The target is an XRE family transcriptional regulator from Cyanophyceae, possibly just one domain of it.

Target sequence: MGLVRLRIREFASERGWTIEEVSERSGIAYTTVKNYAKSPGLATVDVTSLQKLAQTFDVLMEDLFEVVQE

Starting binder, a nanobody, numbered straight along the chain: EVQLQASGGGFVQPGGSLRLSCAASGAVSNIIIPGWFRQAPGKEREFVSAIMVSSPGTHYYADSVKGRFTISRDNSKNTVYLQMNSLRAEDTATYYCAWLLFDSSGLLGEYWGQGTQVTVSS

Predicted starting complex, target first:
């Protein structure tokens, strides 16, 4: 099944941040950020959390997603 | 409530063309990634094509369809197309549209349409 993934680990790595740091900077609970970073498929993801992540990483919300080809 | 409707499948000879369409109905707040997948009997569902809707939009294609298939969208109608040219027997499958979007409640979800059958045979 083709899935999208969230580019949380990529953006964090570019900035030298841990997942804990992403949680602290975004205001999103650690377990939520960790789950978003691990899941290759998206269940229901809160639009407010995605907006917070985009703002934290200073990217467009659409940039948070990567299409998983093959 | 969001509903996707895929259409345009059919029977075609090798080398022929078909155009699939997928329309979203219901209240959506934002379409993020409209896409197409396919599944042949006895095989796993595989990715075909998708658009990242950010401006100017990034288009994705599986290697097996590059140069033959073209994905496009009509922003004013919440409709996405898959133009399939130079069709081969290996393209025979049920084609599904699947979109990543926010519904009217602001919840992100992957929404799947019912499949449309494409059969490429002599």

Every structure and every outcome below was computed rather than measured, so real binding could turn out differently.

## Mutant 1: positions 54, 100 and 108

The changes were Ser54 to Ala, Leu100 to Tyr and Leu108 to Ile. In the baseline, Ser54 (CDR2) only grazed the target's Glu62. Leu100 (CDR3) sat against target Val4 and Phe65. Leu108, also in CDR3, packed on target Leu42, Val45 and Phe65, and its backbone hydrogen-bonded to the backbone of Val45.

Predicted affinity class for the three changes together: compromised. The model gave no placement firm enough to read new contacts from. Tyr is bulkier and more polar than Leu, which may have suited the greasy Val4/Phe65 surface poorly, but the trial can't separate the three changes.

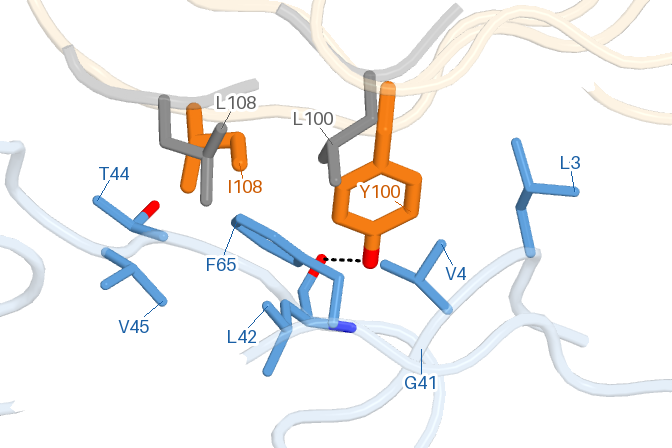
Close-up of Leu108 to Ile and Leu100 to Tyr, with the old side chains in gray, the new ones in orange and target residues including Val4, Leu42, Val45 and Phe65 in blue. Only one of the repeated predictions is pictured each time, with dashes for its possible hydrogen bonds; the text follows the consensus of the predictions, so the two can differ.

## Mutant 2: positions 102, 108 and 110

Here the changes were Phe102 to Ile, Leu108 to Asp and Glu110 to Tyr, all in CDR3. Phe102 packed on target Val47, Leu50 and Met61. Leu108 held the contacts described above, and Glu110 made only light contact with target Leu3, Val4 and Leu42.

The binder bearing these changes was predicted to stick to the target worse than the baseline. Its new contacts couldn't be read with confidence. A likely contributor is Asp108, which put a negative charge where Leu had faced Leu42, Val45 and Phe65.

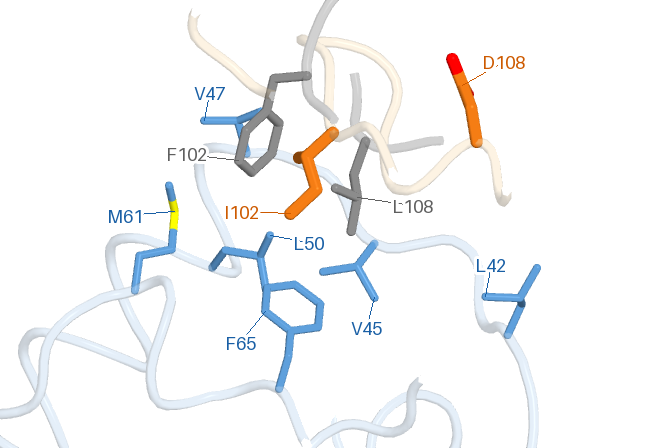
Close-up of Phe102 to Ile and Leu108 to Asp, with target residues including Leu42, Val45, Val47, Leu50, Met61 and Phe65.

## Mutant 3: positions 54, 100 and 102

This one combined Ser54 to Gly, Leu100 to Gly and Phe102 to Tyr. The old residues were the Ser that grazed Glu62, the Leu on Val4 and Phe65, and the Phe on Val47, Leu50 and Met61.

Together, the changes left the design a weaker binder, according to the prediction. No dependable new contacts came out of the model. Gly has no side chain, so losing Leu100's hydrophobic packing is a plausible part of the cost.

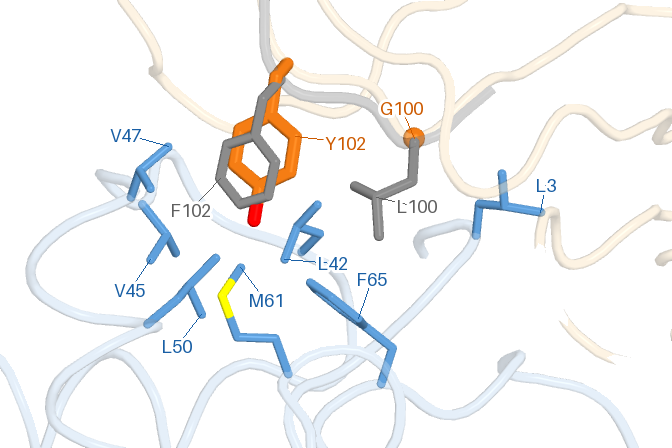
Close-up of Phe102 to Tyr and Leu100 to Gly, with target residues including Val47, Leu50, Met61 and Phe65.

## Mutant 4: positions 100, 102 and 106

The changes were Leu100 to Ile, Phe102 to Met and Gly106 to Phe. Leu100 and Phe102 had their usual hydrophobic partners. Gly106, in CDR3, contributed a backbone-to-backbone hydrogen bond with target Val47.

Predicted affinity class for this trio: roughly unaltered. The new contacts were too uncertain to describe. Ile and Met are both nonpolar, like the residues they replaced, which may be why little was lost. How Phe106 was tolerated isn't explained.

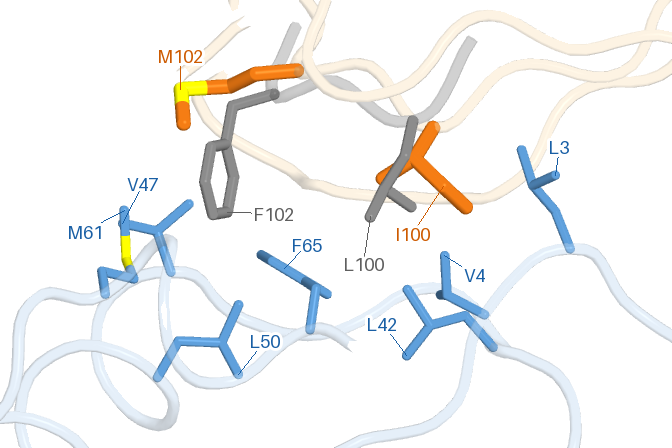
Close-up of Leu100 to Ile and Phe102 to Met, with target residues including Val4, Val47, Leu50, Met61 and Phe65.

## Mutant 5: positions 30, 33 and 102

The baseline was still the starting design. The changes were Asn30 to Arg, Ile33 to Met and Phe102 to Tyr. Asn30 (CDR1) had no lasting contact with the target, Ile33 (CDR1) packed on target Val67, and Phe102 covered Val47, Leu50 and Met61.

The binder carrying them was modelled as sticking to the target worse than the baseline. Where the new side chains settled was unclear. Tyr102 would bring a hydroxyl group to a nonpolar patch, a possible penalty, though Arg30 and Met33 could equally have contributed.

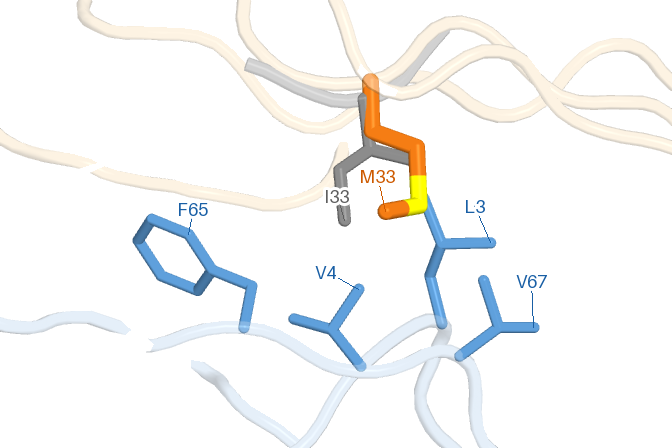
Close-up of Ile33 to Met, with target residues Leu3, Val4, Phe65 and Val67.

## Mutant 6: positions 102 and 108

Phe102 to Val was paired with Leu108 to Asp. Phe102 packed on target Val47, Leu50 and Met61, while Leu108 lay on Leu42, Val45 and Phe65 and held its backbone hydrogen bond to Val45.

The pair left the design a weaker binder by prediction. The model offered no trustworthy new contacts. As in mutant 2, a charged Asp facing hydrophobic target residues is the simplest suspect, but Val102 also came with a much smaller side chain.

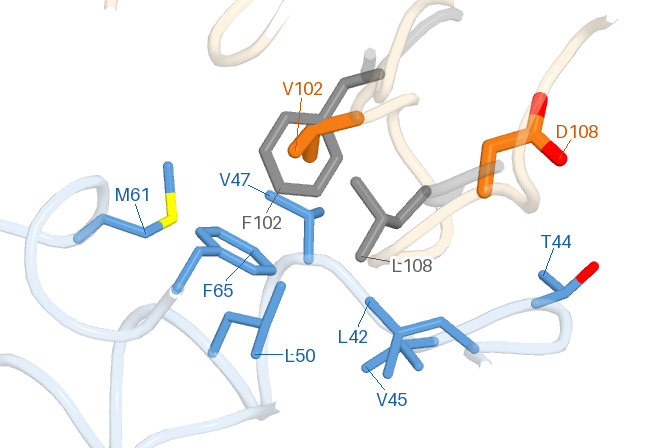
Close-up of Leu108 to Asp and Phe102 to Val, with the variant laid onto the earlier design's pose and target residues including Leu42, Val45, Val47, Leu50 and Phe65.

## Mutant 7: positions 33, 106 and 108

The changes were Ile33 to Ser, Gly106 to Ser and Leu108 to Asn. Ile33 packed on Val67, Gly106 made the backbone hydrogen bond with Val47, and Leu108 filled its spot by Leu42, Val45 and Phe65.

Predicted affinity class for the combination: compromised. Once more, the contacts were not resolved well enough to compare. Two of the changes put polar side chains where aliphatic ones had met nonpolar target residues, which probably weakened the packing.

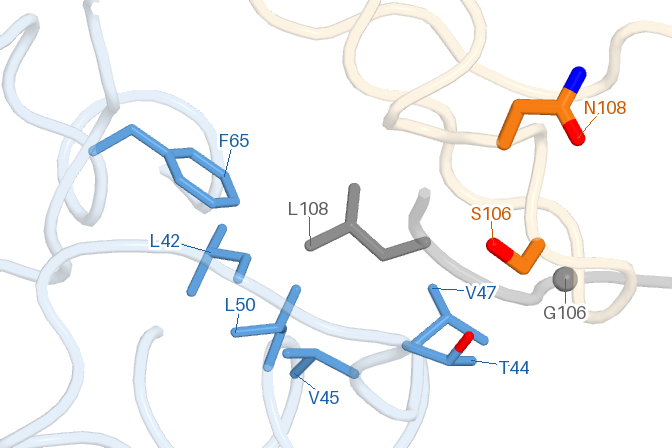
Close-up of Leu108 to Asn and Gly106 to Ser, with the variant laid onto the earlier design's pose and target residues including Leu42, Val45, Val47 and Phe65.

## Mutant 8: positions 33 and 50

Ile33 to Val came with Ala50 to Arg. Ile33 packed on target Val67, and Ala50 (CDR2) just brushed the same residue.

This binder was expected to stick to the target worse than the baseline. The modelled pose was too unsure to show what replaced the old contacts. Arg is large and charged where Ala was small and nonpolar, so crowding near Val67 is a reasonable guess.

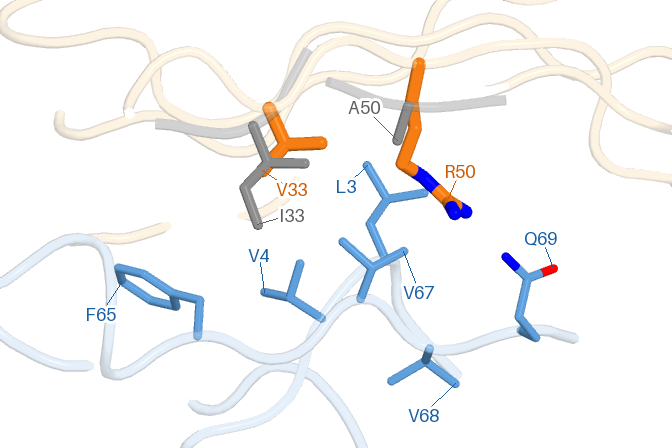
Close-up of Ile33 to Val and Ala50 to Arg, with target residues including Leu3, Val4, Phe65 and Val67.

## Mutant 9: positions 33 and 102

Ile33 to Val appeared again, this time with Phe102 to Ile. The old Ile33 packed on Val67, and the old Phe102 on Val47, Leu50 and Met61.

The two changes left the design a stronger binder by prediction, so Val33 and Ile102 were carried into the new baseline. Val33 now packed on target Leu3 and Val4, while Ile102 kept only Val47. Both replacements stayed nonpolar, which fits the surface, but the contact lists don't explain the gain, and neither change was tested alone.

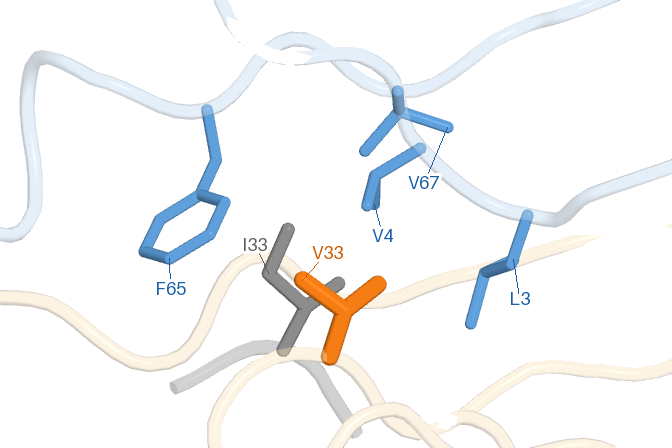
Close-up of Ile33 to Val, with target residues Leu3, Val4, Phe65 and Val67.

## Mutant 10: positions 33, 100 and 108

On the new baseline, the changes were Val33 to Thr, Leu100 to Tyr and Leu108 to Phe. Val33 packed on Leu3 and Val4, and Leu100 on Val4 and Phe65. Leu108 now reached Leu50 as well as Leu42, Val45 and Phe65, with its backbone bond to Val45 intact.

Predicted affinity class for the trio: compromised. No new contacts could be assigned. Each change made a compact aliphatic side chain either more polar or bulkier, which may have disturbed a close hydrophobic fit.

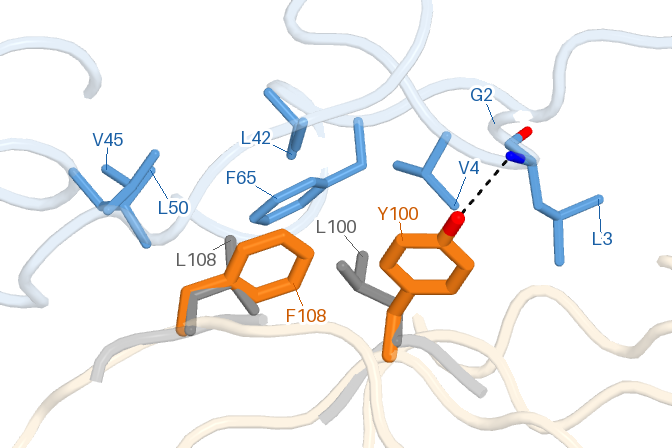
Close-up of Leu108 to Phe and Leu100 to Tyr, with target residues including Val4, Leu42, Val45, Leu50 and Phe65.

## Mutant 11: positions 32, 50 and 108

This mutant had Ile32 to Phe, Ala50 to Ser and Leu108 to Ile. Ile32 (CDR1) packed on target Phe65, Ala50 lightly touched Leu3 and Val67, and Leu108 had the broad contacts just described.

The model had it sticking to the target worse than the baseline, and this time the contacts were readable. Phe32 shifted to Met61 and Glu62, and Ser50 brushed only Val67. Ile108 kept Val45 and Leu50 but lost Leu42, Phe65 and the backbone hydrogen bond. That loss around position 108 is a likely part of the drop.

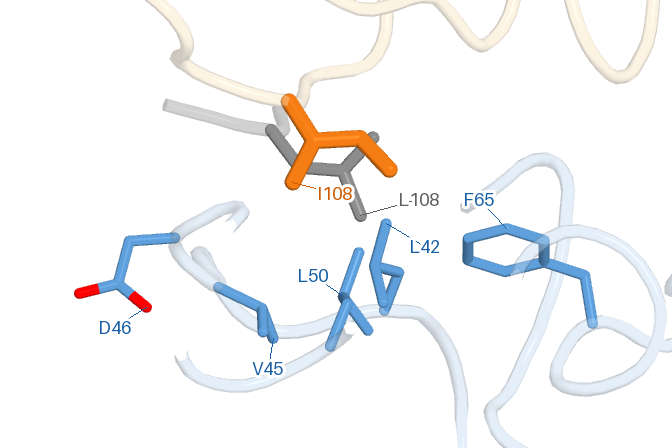
Close-up of Leu108 to Ile, with target residues Leu42, Val45, Asp46, Leu50 and Phe65.

## Mutant 12: positions 33 and 55

Val33 to Phe was joined by Ser55 to Asn. Val33 packed on Leu3 and Val4; Ser55, in CDR2, barely met Glu62.

The pair left the design a weaker binder, as computed. The new arrangement was not predicted clearly. Phe is far larger than Val, so it may not have fitted the space beside Leu3 and Val4, though Asn55 can't be ruled out.

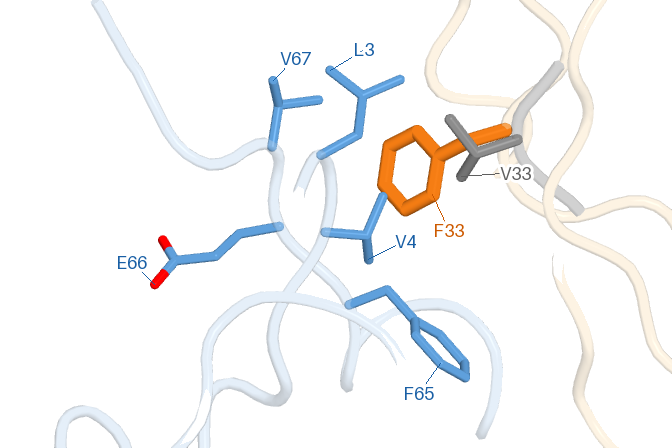
Close-up of Val33 to Phe, with target residues Leu3, Val4, Phe65, Glu66 and Val67.

## Mutant 13: positions 33, 50 and 106

The changes were Val33 to Tyr, Ala50 to Lys and Gly106 to Ala. Val33 packed on Leu3 and Val4, Ala50 touched Leu3 and Val67 lightly, and Gly106 supplied the backbone hydrogen bond to Val47.

Predicted affinity class for the set: badly compromised. Its contacts could not be pinned down. Lys50 would place a positive charge beside nonpolar Leu3 and Val67, a likely burden, but the size of the fall can't be divided among the three.

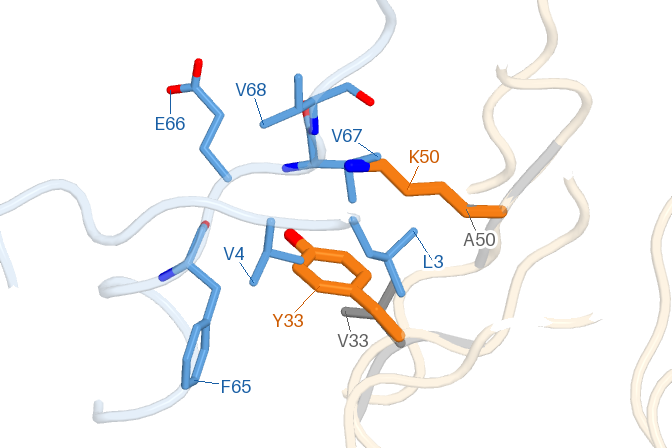
Close-up of Val33 to Tyr and Ala50 to Lys, with the variant laid onto the earlier design's pose and target residues including Leu3, Val4, Phe65 and Val67.

## Mutant 14: positions 55 and 108

Ser55 to Glu was combined with Leu108 to His. Ser55 had slight contact with Glu62, and Leu108 packed on Leu42, Val45, Leu50 and Phe65 while its backbone bonded to Val45.

The binder with this pair was predicted to stick to the target worse than the baseline. The model left its contacts unsettled. Glu55 near the target's Glu62 would set two negative charges close together, which may have hurt, alongside the more polar His108.

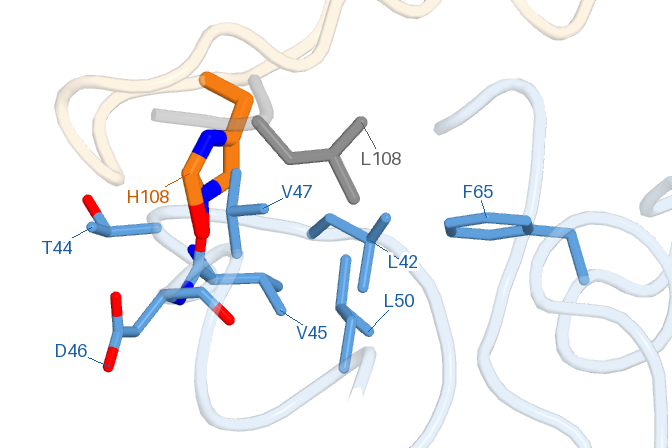
Close-up of Leu108 to His, with target residues including Leu42, Val45, Asp46, Leu50 and Phe65.

## Mutant 15: positions 32 and 107

The changes were Ile32 to Leu and Leu107 to Lys. Ile32 packed on Phe65, and Leu107, in CDR3, on target Thr44 and Asp46.

These changes left the design a roughly equally good binder by prediction, so the baseline stayed put. Leu32 still packed on Phe65. Lys107 packed on Asp46 and formed a salt bridge with it, but lost its packing on Thr44. The new charge pairing may have been offset by that loss.

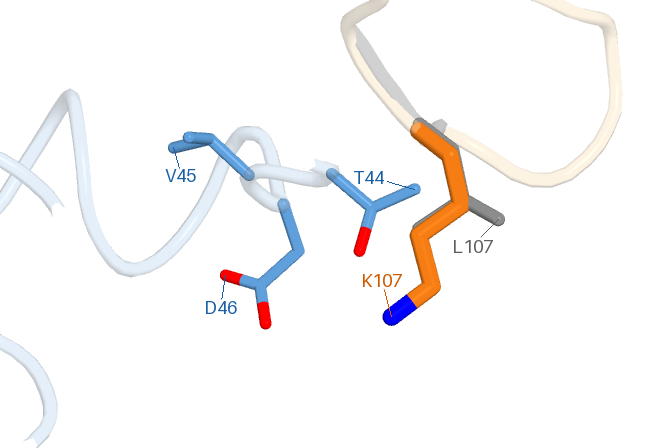
Close-up of Leu107 to Lys, with target residues Thr44, Val45 and Asp46.

## Mutant 16: positions 32 and 110

Ile32 to Arg went with Glu110 to Ser. Ile32 packed on Phe65. Glu110 had become a real contact in this baseline: it packed on Gly2 and Leu3, and its side chain hydrogen-bonded to the backbone of Leu3 and Val4.

Predicted affinity class for the two changes: compromised. Nothing firm could be said about the new contacts. Ser is shorter than Glu and uncharged, so it probably couldn't replace those hydrogen bonds; Arg32 may have cost something too.

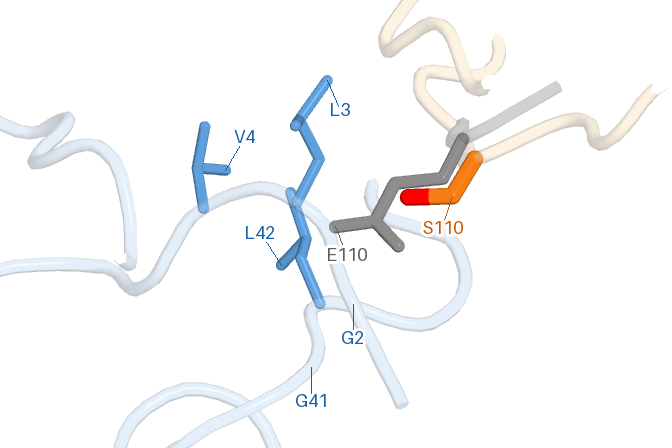
Close-up of Glu110 to Ser, with target residues Gly2, Leu3, Val4, Gly41 and Leu42.

## Mutant 17: positions 52, 55 and 108

The changes were Met52 to Arg, Ser55 to Gly and Leu108 to Met. Met52 (CDR2) packed on Phe65, Ser55 scarcely reached Glu62, and Leu108 had its four hydrophobic neighbors plus the backbone bond to Val45.

The binder bearing them was predicted to stick to the target better than the baseline, and Arg52, Gly55 and Met108 were carried forward. The Arg52 side chain hydrogen-bonded to the backbone of Glu62. Gly55 had no steady contact. Met108 kept the backbone bond and packed on Leu50. Elsewhere, Val33 gained Phe65 and Glu110 gained Leu42. Arg52's new polar contact probably helped, but its share is unknown.

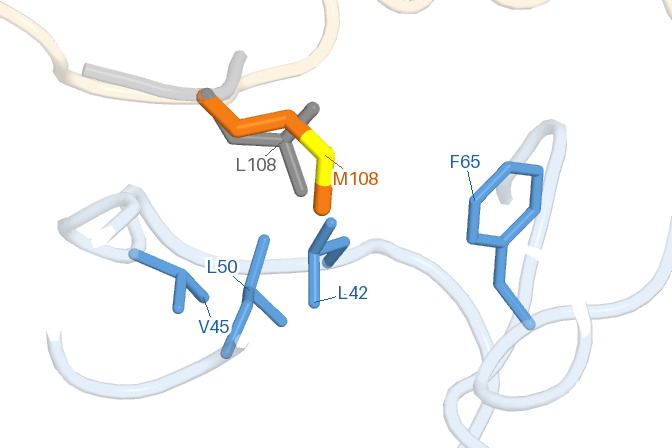
Close-up of Leu108 to Met, with target residues Leu42, Val45, Leu50 and Phe65.

## Mutant 18: positions 32 and 107

Ile32 to Leu and Leu107 to Lys were made again, now on the updated baseline. As before, Ile32 packed on Phe65 and Leu107 on Thr44 and Asp46.

This time the pair left the design a much stronger binder by prediction, and Leu32 and Lys107 joined the baseline. Leu32 stayed on Phe65. Lys107 formed the salt bridge with Asp46 and packed on Thr44, while Arg52 gained packing on Phe65. Opposite charges at 107 and Asp46 are a sensible part of the reason, but the same pair made little difference in mutant 15, so the surroundings seem to matter.

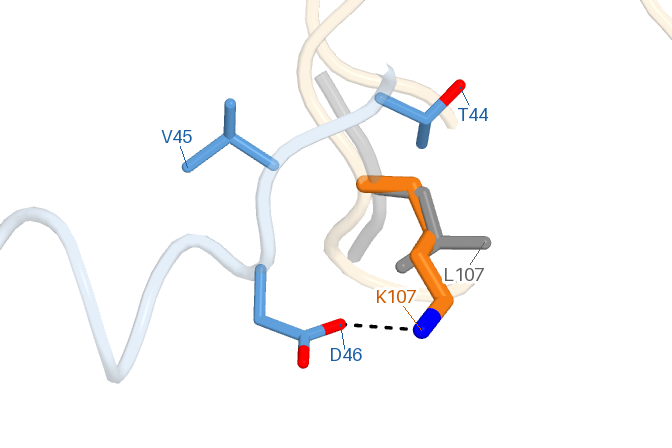
Close-up of Leu107 to Lys, with target residues Thr44, Val45 and Asp46.

## Mutant 19: positions 32 and 102

The changes were Leu32 to Val and Ile102 to Val. Leu32 packed on Phe65, and Ile102 on Val47.

Predicted affinity class for the pair: severely compromised. Yet Val32 still packed on Phe65 and Val102 still packed on Val47. Val is smaller than either residue it replaced, so thinner packing is possible, but the listed contacts don't account for so large a drop.

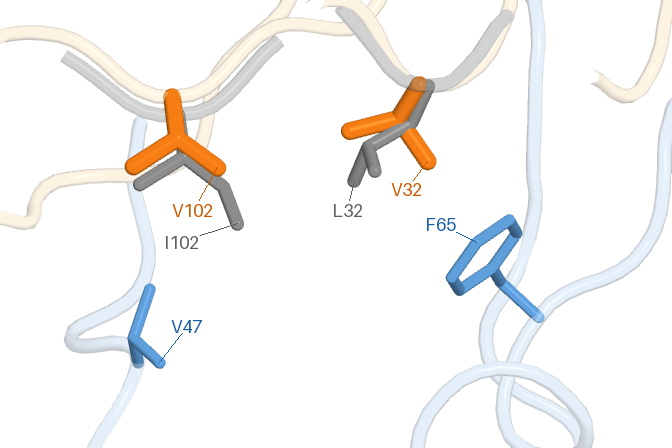
Close-up of Ile102 to Val and Leu32 to Val, with target residues Val47 and Phe65.

## Where the design ended up

The best design was mutant 18, predicted to be a far stronger binder than the start, with moderate confidence in its interface. It carries Leu32, Val33, Arg52, Gly55, Ile102, Lys107 and Met108.

Final sequence: EVQLQASGGGFVQPGGSLRLSCAASGAVSNILVPGWFRQAPGKEREFVSAIRVSGPGTHYYADSVKGRFTISRDNSKNTVYLQMNSLRAEDTATYYCAWLLIDSSGKMGEYWGQGTQVTVSS

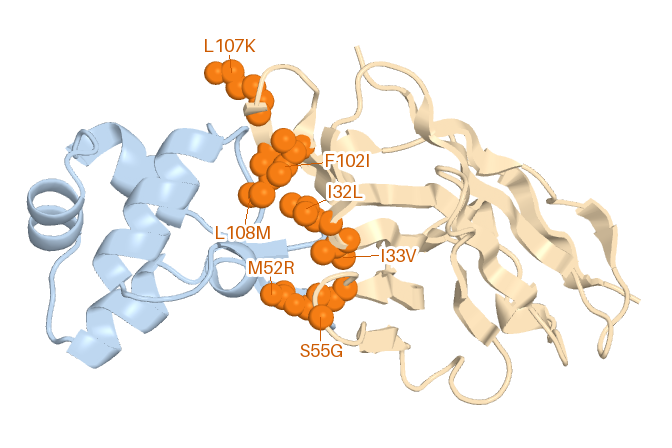
The whole final complex, with the target in pale blue, the binder in pale orange and the side chains that differ from the start as orange spheres.

## What this target wants from a binder

The predictions favor a mostly hydrophobic binding face with a few well-placed polar contacts at its edges.

In CDR1, position 32 calls for an aliphatic side chain against target Phe65. Leu was in the best design, while Phe, Arg and Val all appeared in losing combinations. Position 33 seems to want Val, near Leu3, Val4, Phe65 and Val67. Ser, Thr, Met, Phe and Tyr each lost there, though always alongside other changes.

In CDR2, Arg52 looks useful for its side-chain hydrogen bonds to the backbone of Glu62 and Phe65. Position 50 is best left as small Ala: Arg, Lys and Ser all came with losses. At 55, Gly was accepted in a winning set, while Asn and Glu were in losing ones.

In CDR3, keep Leu100 on Val4 and Phe65, and a nonpolar residue at 102 facing Val47. Ile is the favored choice there, and Tyr lost both times. Position 108 should be Met or Leu. Asp, Asn and His lost, but so did Ile and Phe, so being nonpolar isn't enough. Lys107 suits Asp46, and Glu110 is worth keeping for its side-chain hydrogen bonds to the backbone of Leu3 and Val4. Gly106 pairs through its backbone with Val47; Ser and Ala fell in losing sets, though Phe was in a neutral one.

Framework residues Phe37, Arg45, Phe47 and Tyr60 also touch the target and were never varied, so their importance is untested. Most changes came in groups, so treat these as leanings, and test single changes before relying on any one of them.